# Designing an antibody Fv against a Planktothrix protein

The target is a threonine/serine exporter-like N-terminal domain-containing protein from Planktothrix.

Target sequence: MTPTVLPEIDQKFHLVLLTARLLLQNSAATERVHRVTHQLADSLGIEARLLVSYEAITLTTKIHNQFYSRISIPIPVMKINMMVITQVMRLVDDIQQGHKTLEQLTDELELINYH

Starting VH and VL, each numbered sequentially: VH: QVQLPESGPRLVKPSETLSLTCSVSGESISRFIYSWTWIRQHPGKGLEWIGNIDVRGNTNYSPSLKTRLTISIDTSKNQFYLRLNSATAADTAVYYCARGRILWLLPFRKVYLLDVWGQGTTVTVSS VL: DIVMTQSPLSLPVTPGEPASISCRSSQSLLLSNGYNALDWYLQKPGQSPQLLIYLASYRESGVPDRFSGSGSGTYFTLKISRVEAEDVGVYYCMQTFQNPRTFGQGTKVEIK

The predicted pose of the binder on its target:
Amino acid sequence: MTPTVLPEIDQKFHLVLLTARLLLQNSAATERVHRVTHQLADSLGIEARLLVSYEAITLTTKIHNQFYSRISIPIPVMKINMMVITQVMRLVDDIQQGHKTLEQLTDELELINYH
Amino acid sequence: QVQLPESGPRLVKPSETLSLTCSVSGESISRFIYSWTWIRQHPGKGLEWIGNIDVRGNTNYSPSLKTRLTISIDTSKNQFYLRLNSATAADTAVYYCARGRILWLLPFRKVYLLDVWGQGTTVTVSS
Amino acid sequence: DIVMTQSPLSLPVTPGEPASISCRSSQSLLLSNGYNALDWYLQKPGQSPQLLIYLASYRESGVPDRFSGSGSGTYFTLKISRVEAEDVGVYYCMQTFQNPRTFGQGTKVEIK
Repeated sequence: MTPTVLPEIDQKFHLVLLTARLLLQNSAATERVHRVTHQLADSLGIEARLLVSYEAITLTTKIHNQFYSRISIPIPVMKINMMVITQVMRLVDDIQQGHKTLEQLTDELELINYH
Repeated sequence: QVQLPESGPRLVKPSETLSLTCSVSGESISRFIYSWTWIRQHPGKGLEWIGNIDVRGNTNYSPSLKTRLTISIDTSKNQFYLRLNSATAADTAVYYCARGRILWLLPFRKVYLLDVWGQGTTVTVSS
Repeated sequence: DIVMTQSPLSLPVTPGEPASISCRSSQSLLLSNGYNALDWYLQKPGQSPQLLIYLASYRESGVPDRFSGSGSGTYFTLKISRVEAEDVGVYYCMQTFQNPRTFGQGTKVEIK
């Protein structure tokens, strides 16, 4: 199958999905997961819809009002760490305000994901 | 302006250990978006991938070198290292360190692009 | 190990003319997601290698648009639309499909 997408766009969707997973994994309320995830997608200029179910987190993505991809990951093992939620929300705010680059966002989310 | 100078002894005796240092300047080695790689180039031949390490300490080694090879990282010194035991003449080469920039490819794959290379250091294994 | 075979091994060129280098792999480099795990590097005389093309067809930032890559599966091509004097050196393909990463033998491009 030949890719129909640029690698740069794949990075953005990866970050949106990672953000949703980190929030949910650390017991953020579902409403917050949706809100923060959409805030990030809007800030990155991509169109994404998130579905959280008992079995999976599903991200459906579009480019130019056309279906691009759908990615599902299993529900993560749950934790309770409000610091992670705060850190992720601050990173998303920083991106929205233009205070961080995509590279900085990636590095900091992966650092949070490591711990 | 990221630079990756390699350093270490230029001459190594057979059966001794070849040890090299890559010093990362212009940025922190403690980045989750990078892996750190050793490659060598034998005289009159092409490039050979040796292995890599990430900030977590995860390593991947070339199977042909694995039993003699250690790659390590010291984030406090902003350096990573190559140690190749029991050196032979076949280990004579120019050794490069390189930065591997990670790309996450959907849905579940990552690749490493060797986007910054050191200038190379020649190591000769000879009595 | 995946064997990478380049052709030609030596390529004398005239400035202003096109050049083409091929790279064959002993097994498919096509990932399940549709990308091809094949990169191209240039080692100019007296220098270390530099990345030109990644994932078969994507140009690294700062690489002139006269360089292009194509191909899929087991056969890949690097093209230079109009060779310039600064393009001389040894070109390598490298597979990043699996460990160990492996390079082609190199193609030496030089001015006639």

All structures and binding effects described here are predicted by computer rather than measured in a laboratory.

## The heavy- and light-chain loops

Problem: How does VH Tyr34Ile + Asp54Gly + Trp104Phe + Leu106Asp stack up against its parent, the starting design, on predicted binding?

Solution: Behind it. In CDR-H3, Leu106 rests against target Phe13 and Ile71, whereas Asp106 finds no lasting contact, probably because a charge suits that hydrophobic patch poorly. VH Phe104 keeps tryptophan's packing but loses the backbone hydrogen bond to target Gln11. VH positions 34 and 54 have little or no contact either way.

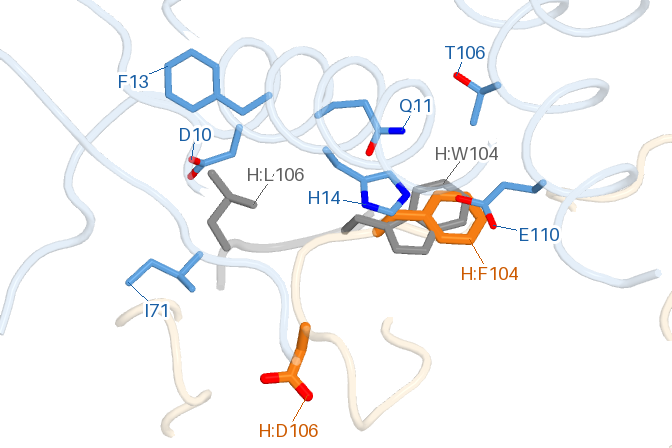
VH Trp104Phe + Leu106Asp near target Gln11, Phe13, His14 and Ile71, with old side chains gray, new ones orange and target residues blue. Throughout, dashed lines are the polar contacts of just the one model drawn; some don't hold up in repeat predictions, and the text doesn't count them.

Problem: Good or bad for predicted binding: VH Arg31Lys + Arg56Gly + VL Leu30Val + Gly34Phe?

Solution: Good, and this variant becomes the parent. In CDR-L1, Gly34 only grazes the target's N-terminus, while Phe34 packs against target Leu6 and Tyr68. Burying that ring plausibly helps, though no substitution is tested alone. VH Lys31 shifts the salt bridge from target Asp107 to Glu103, VH Gly56 gives up most contact with target Tyr114, and VL position 30 stays off the interface.

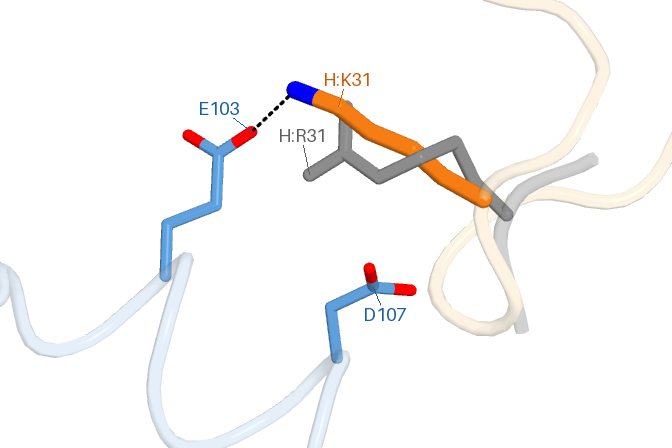
VH Arg31Lys beside target Glu103 and Asp107.

Problem: VH Leu103Phe + Leu105Ser + VL Phe34Tyr + Tyr58Leu is predicted to impair recognition of the target. True?

Solution: True, and severely. VL Tyr58, in CDR-L2, covers target Val5, Leu6 and Pro7, but leucine reaches only Pro7. VL Tyr34 misses target Tyr68, and VH Ser105 loses leucine's faint contacts. VH Phe103 leans on target Pro7 instead of brushing Gln11. Thinner packing around the target's N-terminal segment may explain the loss.

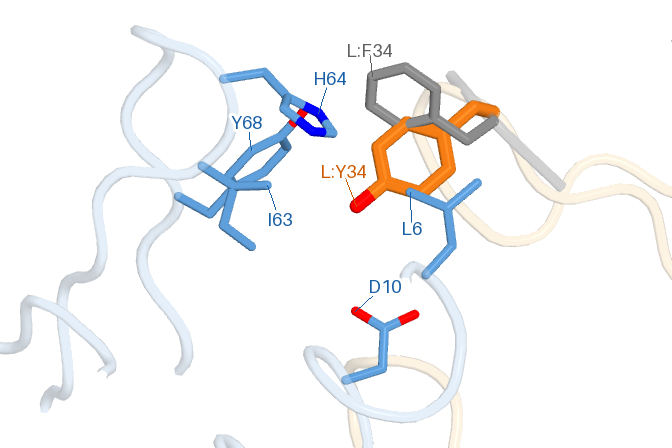
VL Phe34Tyr near target Leu6 and Tyr68, with the old binder overlaid on the new pose.

Problem: Is the binder expected to bind better with VH Phe32Asn + Leu103Phe?

Solution: No, much worse, and the model cannot place it reliably. In the parent, CDR-H1 Phe32 lies against target Leu111 and Tyr114 while its backbone hydrogen-bonds to Asp107. Small, polar asparagine would probably cover this helical surface poorly, although VH Phe103 may share the blame.

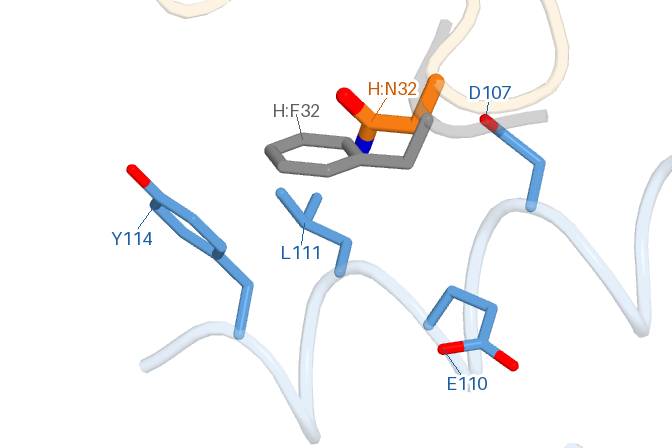
VH Phe32Asn with target Asp107, Glu110, Leu111 and Tyr114.

Problem: Do VH Lys31Ala + Trp104Gln + VL Tyr35Pro + Tyr54Asn push predicted affinity up or down?

Solution: Sharply down, with no dependable binding geometry. The variant removes the VH Lys31 salt bridge and three aromatic rings. VH Trp104 spans target His14, Thr106 and Glu110; VL Tyr35 hydrogen-bonds to target Asp10; and VL framework residue Tyr54 touches target Pro7. Any of these losses could matter.

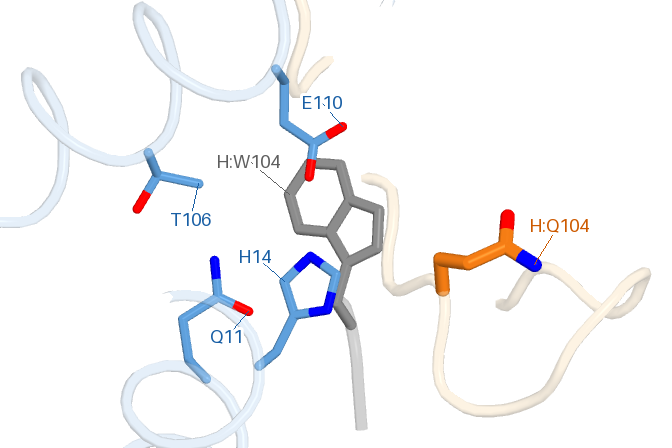
VH Trp104Gln near target Gln11, His14, Thr106 and Glu110, overlaid on the parent's pose.

Problem: How does VH Ile102Phe + VL Phe34Tyr compare with the parent on predicted binding?

Solution: It comes out ahead and becomes the new parent. VH Phe102 just brushes target Gln11, where isoleucine has no steady contact. VL Tyr34 here keeps phenylalanine's packing against both target Leu6 and Tyr68. Such small contact changes do not explain the gain.

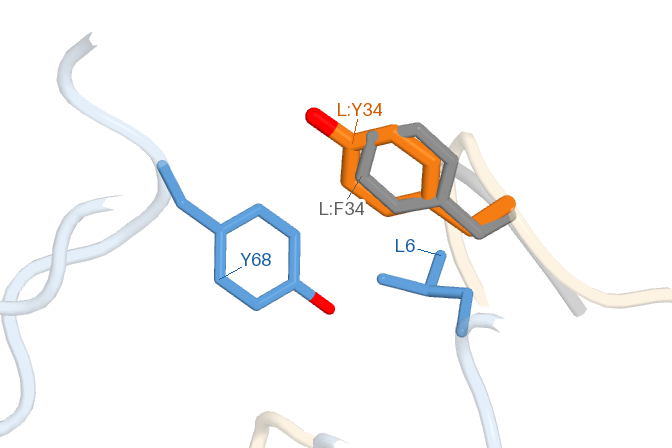
VL Phe34Tyr beside target Leu6 and Tyr68.

## CDR-H3 and the neighbouring VL residues

Problem: Good or bad for modelled binding: VH Leu106Tyr + Phe108His?

Solution: Bad. VH Tyr106 keeps the backbone hydrogen bond to target Asp10 and the contact with Phe13, but trades packing on Asp10 and Ile71 for His14. VH Phe108 nestles against target Leu17, Ile71 and Ile73, none of which histidine holds. VL Tyr34 also loses target Tyr68. The hydrophobic patch between the target's helix and strand seems to prefer nonpolar partners.

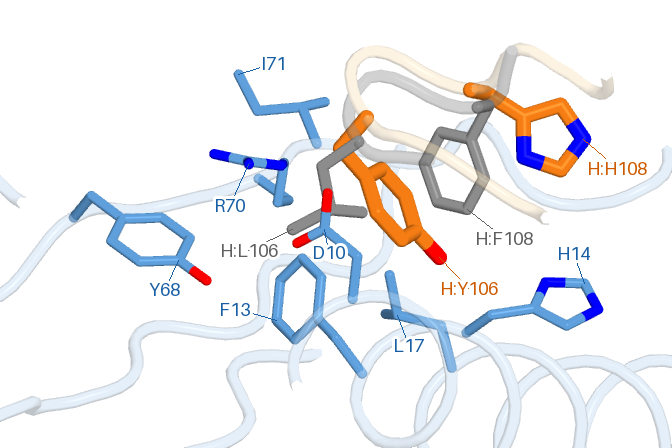
VH Leu106Tyr + Phe108His near target Asp10, Phe13, His14, Leu17 and Ile71.

Problem: VH Phe102Ile + Trp104Phe would weaken predicted recognition. True?

Solution: True. VH Phe104 retains the backbone hydrogen bond and packs on target Gln11, His14 and Glu110, but no longer reaches Thr106. A single ring may fill the space between the helices less well than tryptophan's two. VH position 102 only skims target Gln11 either way, but its reversion could also contribute.

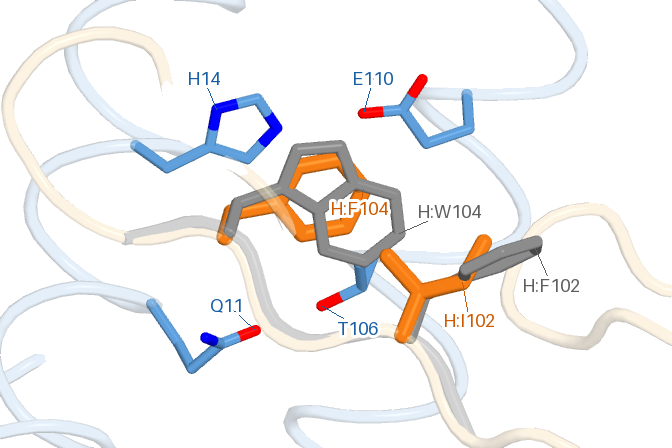
VH Trp104Phe + Phe102Ile with target Gln11, His14, Thr106 and Glu110.

Problem: Is binding predicted to be better with VL Tyr35Phe + Leu55Ser?

Solution: No, far worse, and the binder's placement becomes uncertain. VL Tyr35 packs against target Leu6, Pro7 and Asp10 and hydrogen-bonds to Asp10. Phenylalanine lacks the hydroxyl for that bond, while serine removes the nonpolar bulk that VL Leu55 sets against target Pro7. Both losses plausibly count.

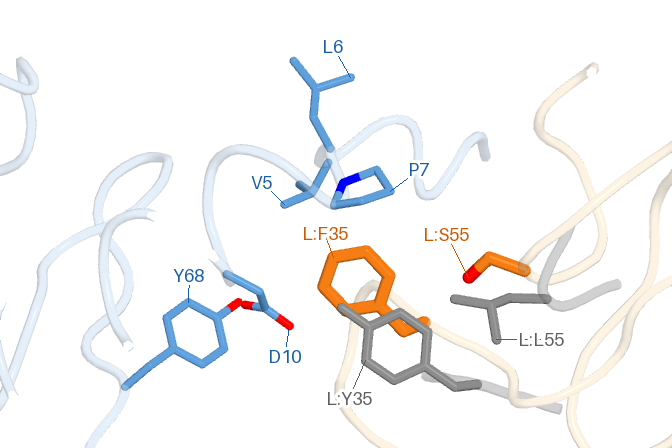
VL Tyr35Phe + Leu55Ser near target Leu6, Pro7 and Asp10.

Problem: Which way does predicted affinity move with VH Phe102Trp + Leu106Phe + VL Tyr35Leu + Tyr54Leu?

Solution: Steeply down, with no trustworthy pose. The VL leucines remove two rings from target Pro7, along with the hydroxyl that bonds to target Asp10. VH Phe106 may also fit target Phe13 and Ile71 differently from leucine, and the effect of enlarging peripheral VH position 102 is unclear.

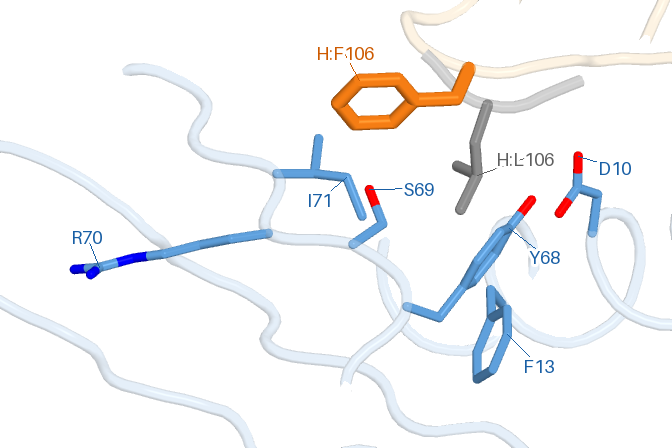
VH Leu106Phe near target Asp10, Phe13 and Ile71, overlaid on the parent's pose.

Problem: Where does VH Lys31Arg + Trp104Tyr stand against the parent on computed binding?

Solution: Far behind. VH Lys31 only packs on target Asp107 in this parent, whereas arginine adds salt bridges to Asp107 and Glu103. However, VH Tyr104 loses target Thr106, VH Leu103 loses target Gln11, and VL Tyr58 loses target Leu6. Extra charge pairing apparently cannot make up for looser packing.

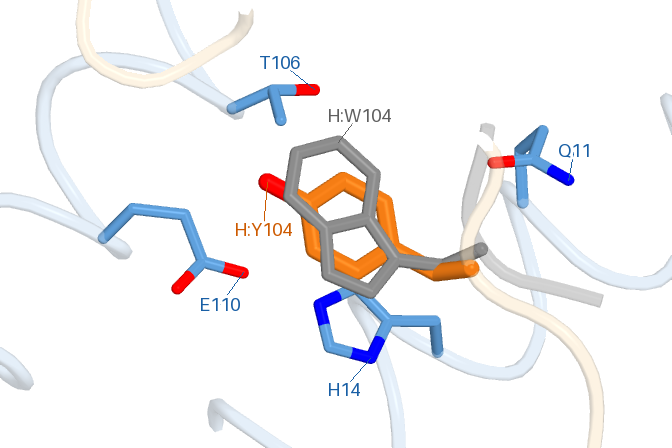
VH Trp104Tyr with target Gln11, His14, Thr106 and Glu110.

Problem: Good or bad for expected binding: VH Trp104Met + VL Tyr35Ile?

Solution: Very bad, and no convincing complex emerges. Flexible methionine lacks the broad face that VH Trp104 presents to target His14, Thr106 and Glu110. The isoleucine side chain cannot replace VL Tyr35's hydrogen bond to target Asp10. Hydrophobicity alone seems insufficient for at least one of these positions.

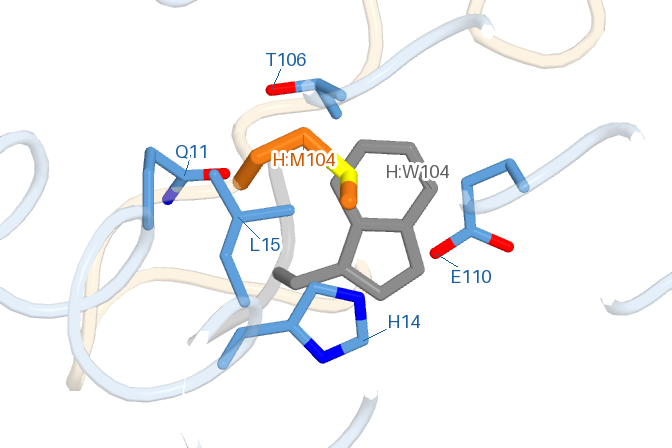
VH Trp104Met near target His14, Thr106 and Glu110, overlaid on the parent's pose.

Problem: VL Tyr34Asn + Leu55Val is expected to impair recognition. True?

Solution: True. VL Asn34 leaves target Leu6 and Tyr68 and merely grazes Thr2 and Thr4. The shorter VL Val55 loses target Pro7, and VL Tyr35 slips off target Leu6. New hydrogen bonds, from VH Trp104 to target His14 and from VL Tyr35 to the target's Val5 backbone, apparently do not repay the lost packing.

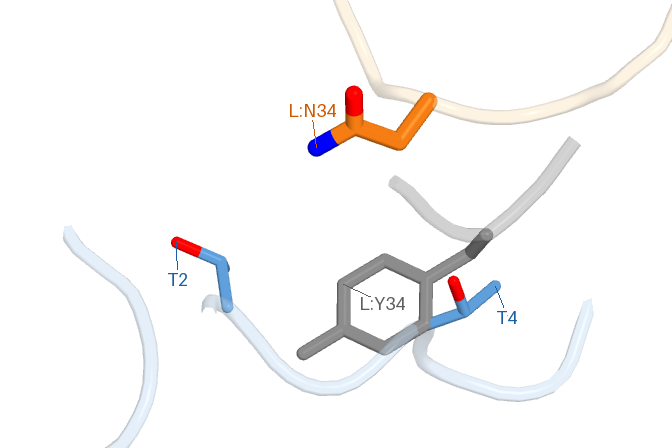
VL Tyr34Asn near target Thr2 and Thr4, with the old binder overlaid on the new pose.

Problem: Does the modelled binder hold the target better with VH Leu103Phe + Trp104Tyr?

Solution: No, much worse. VH Phe103 again moves from target Gln11 to Pro7. VH Tyr104 gains a hydrogen bond to target Glu110 but loses both Thr106 and the backbone bond to Gln11, while VL Tyr34 loses target Tyr68. The pair probably unsettles how CDR-H3 sits on the helices.

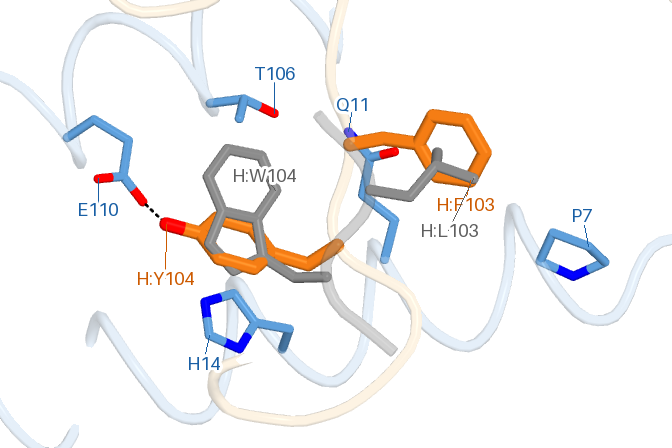
VH Trp104Tyr + Leu103Phe with target Pro7, Gln11, His14, Thr106 and Glu110.

Problem: Would you expect VH Leu103Asn + VL Tyr35His to raise or lower predicted affinity?

Solution: They lower it greatly, leaving the pose unresolved. Asparagine offers less nonpolar surface than VH Leu103 for packing on target Gln11. Histidine can form hydrogen bonds, but it is shorter than VL Tyr35 and may not reach target Asp10 while covering Leu6 and Pro7.

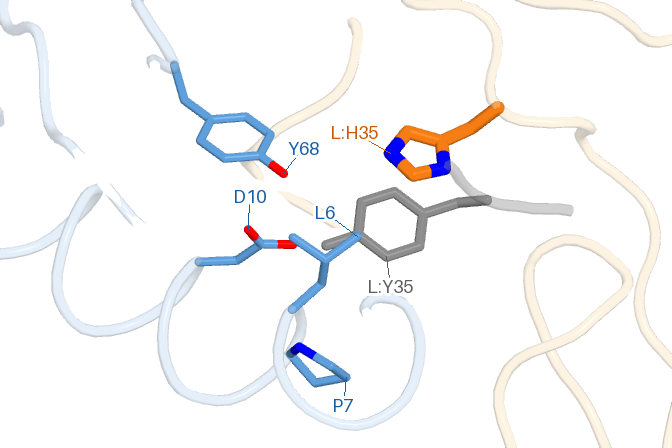
VL Tyr35His near target Leu6, Pro7 and Asp10.

## The whole interface

The best design carries VH Arg31Lys + Arg56Gly + Ile102Phe + VL Leu30Val + Gly34Tyr. It is predicted to bind far better than the starting design, with a confidently modelled interface.

Its sequence: VH: QVQLPESGPRLVKPSETLSLTCSVSGESISKFIYSWTWIRQHPGKGLEWIGNIDVGGNTNYSPSLKTRLTISIDTSKNQFYLRLNSATAADTAVYYCARGRFLWLLPFRKVYLLDVWGQGTTVTVSS VL: DIVMTQSPLSLPVTPGEPASISCRSSQSLVLSNYYNALDWYLQKPGQSPQLLIYLASYRESGVPDRFSGSGSGTYFTLKISRVEAEDVGVYYCMQTFQNPRTFGQGTKVEIK

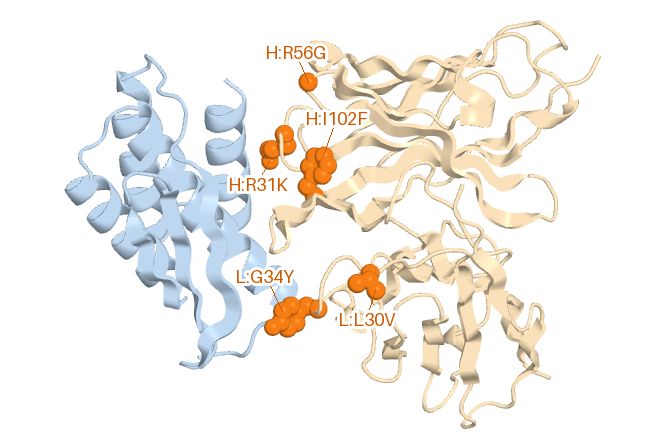
The final complex, with the target pale blue, the binder pale orange and side chains that differ from the start as orange spheres.

Because substitutions always come in groups, each positional preference is an inference. The predictions most consistently favor VH Trp104, spanning target His14, Thr106 and Glu110, and VL Tyr35, covering target Leu6 and Pro7 while hydrogen-bonding to Asp10. Every variant that replaces either falls behind.

Around these anchors, they favor an aromatic ring at VL position 34 for target Leu6 and Tyr68, and VL Tyr54, Leu55 and Tyr58 around target Pro7. In VH, they favor Leu103 against target Gln11, nonpolar Leu106 and Phe108 on the patch formed by target Phe13, Leu17, Ile71 and Ile73, and Phe32 against target Leu111 and Tyr114. A basic residue at VH position 31 suits nearby target Glu103 and Asp107.

The predictions argue against shrinking these side chains, putting polar or charged groups on the hydrophobic patch, enlarging VH Leu103 to phenylalanine, and giving up packing for extra hydrogen bonds or salt bridges.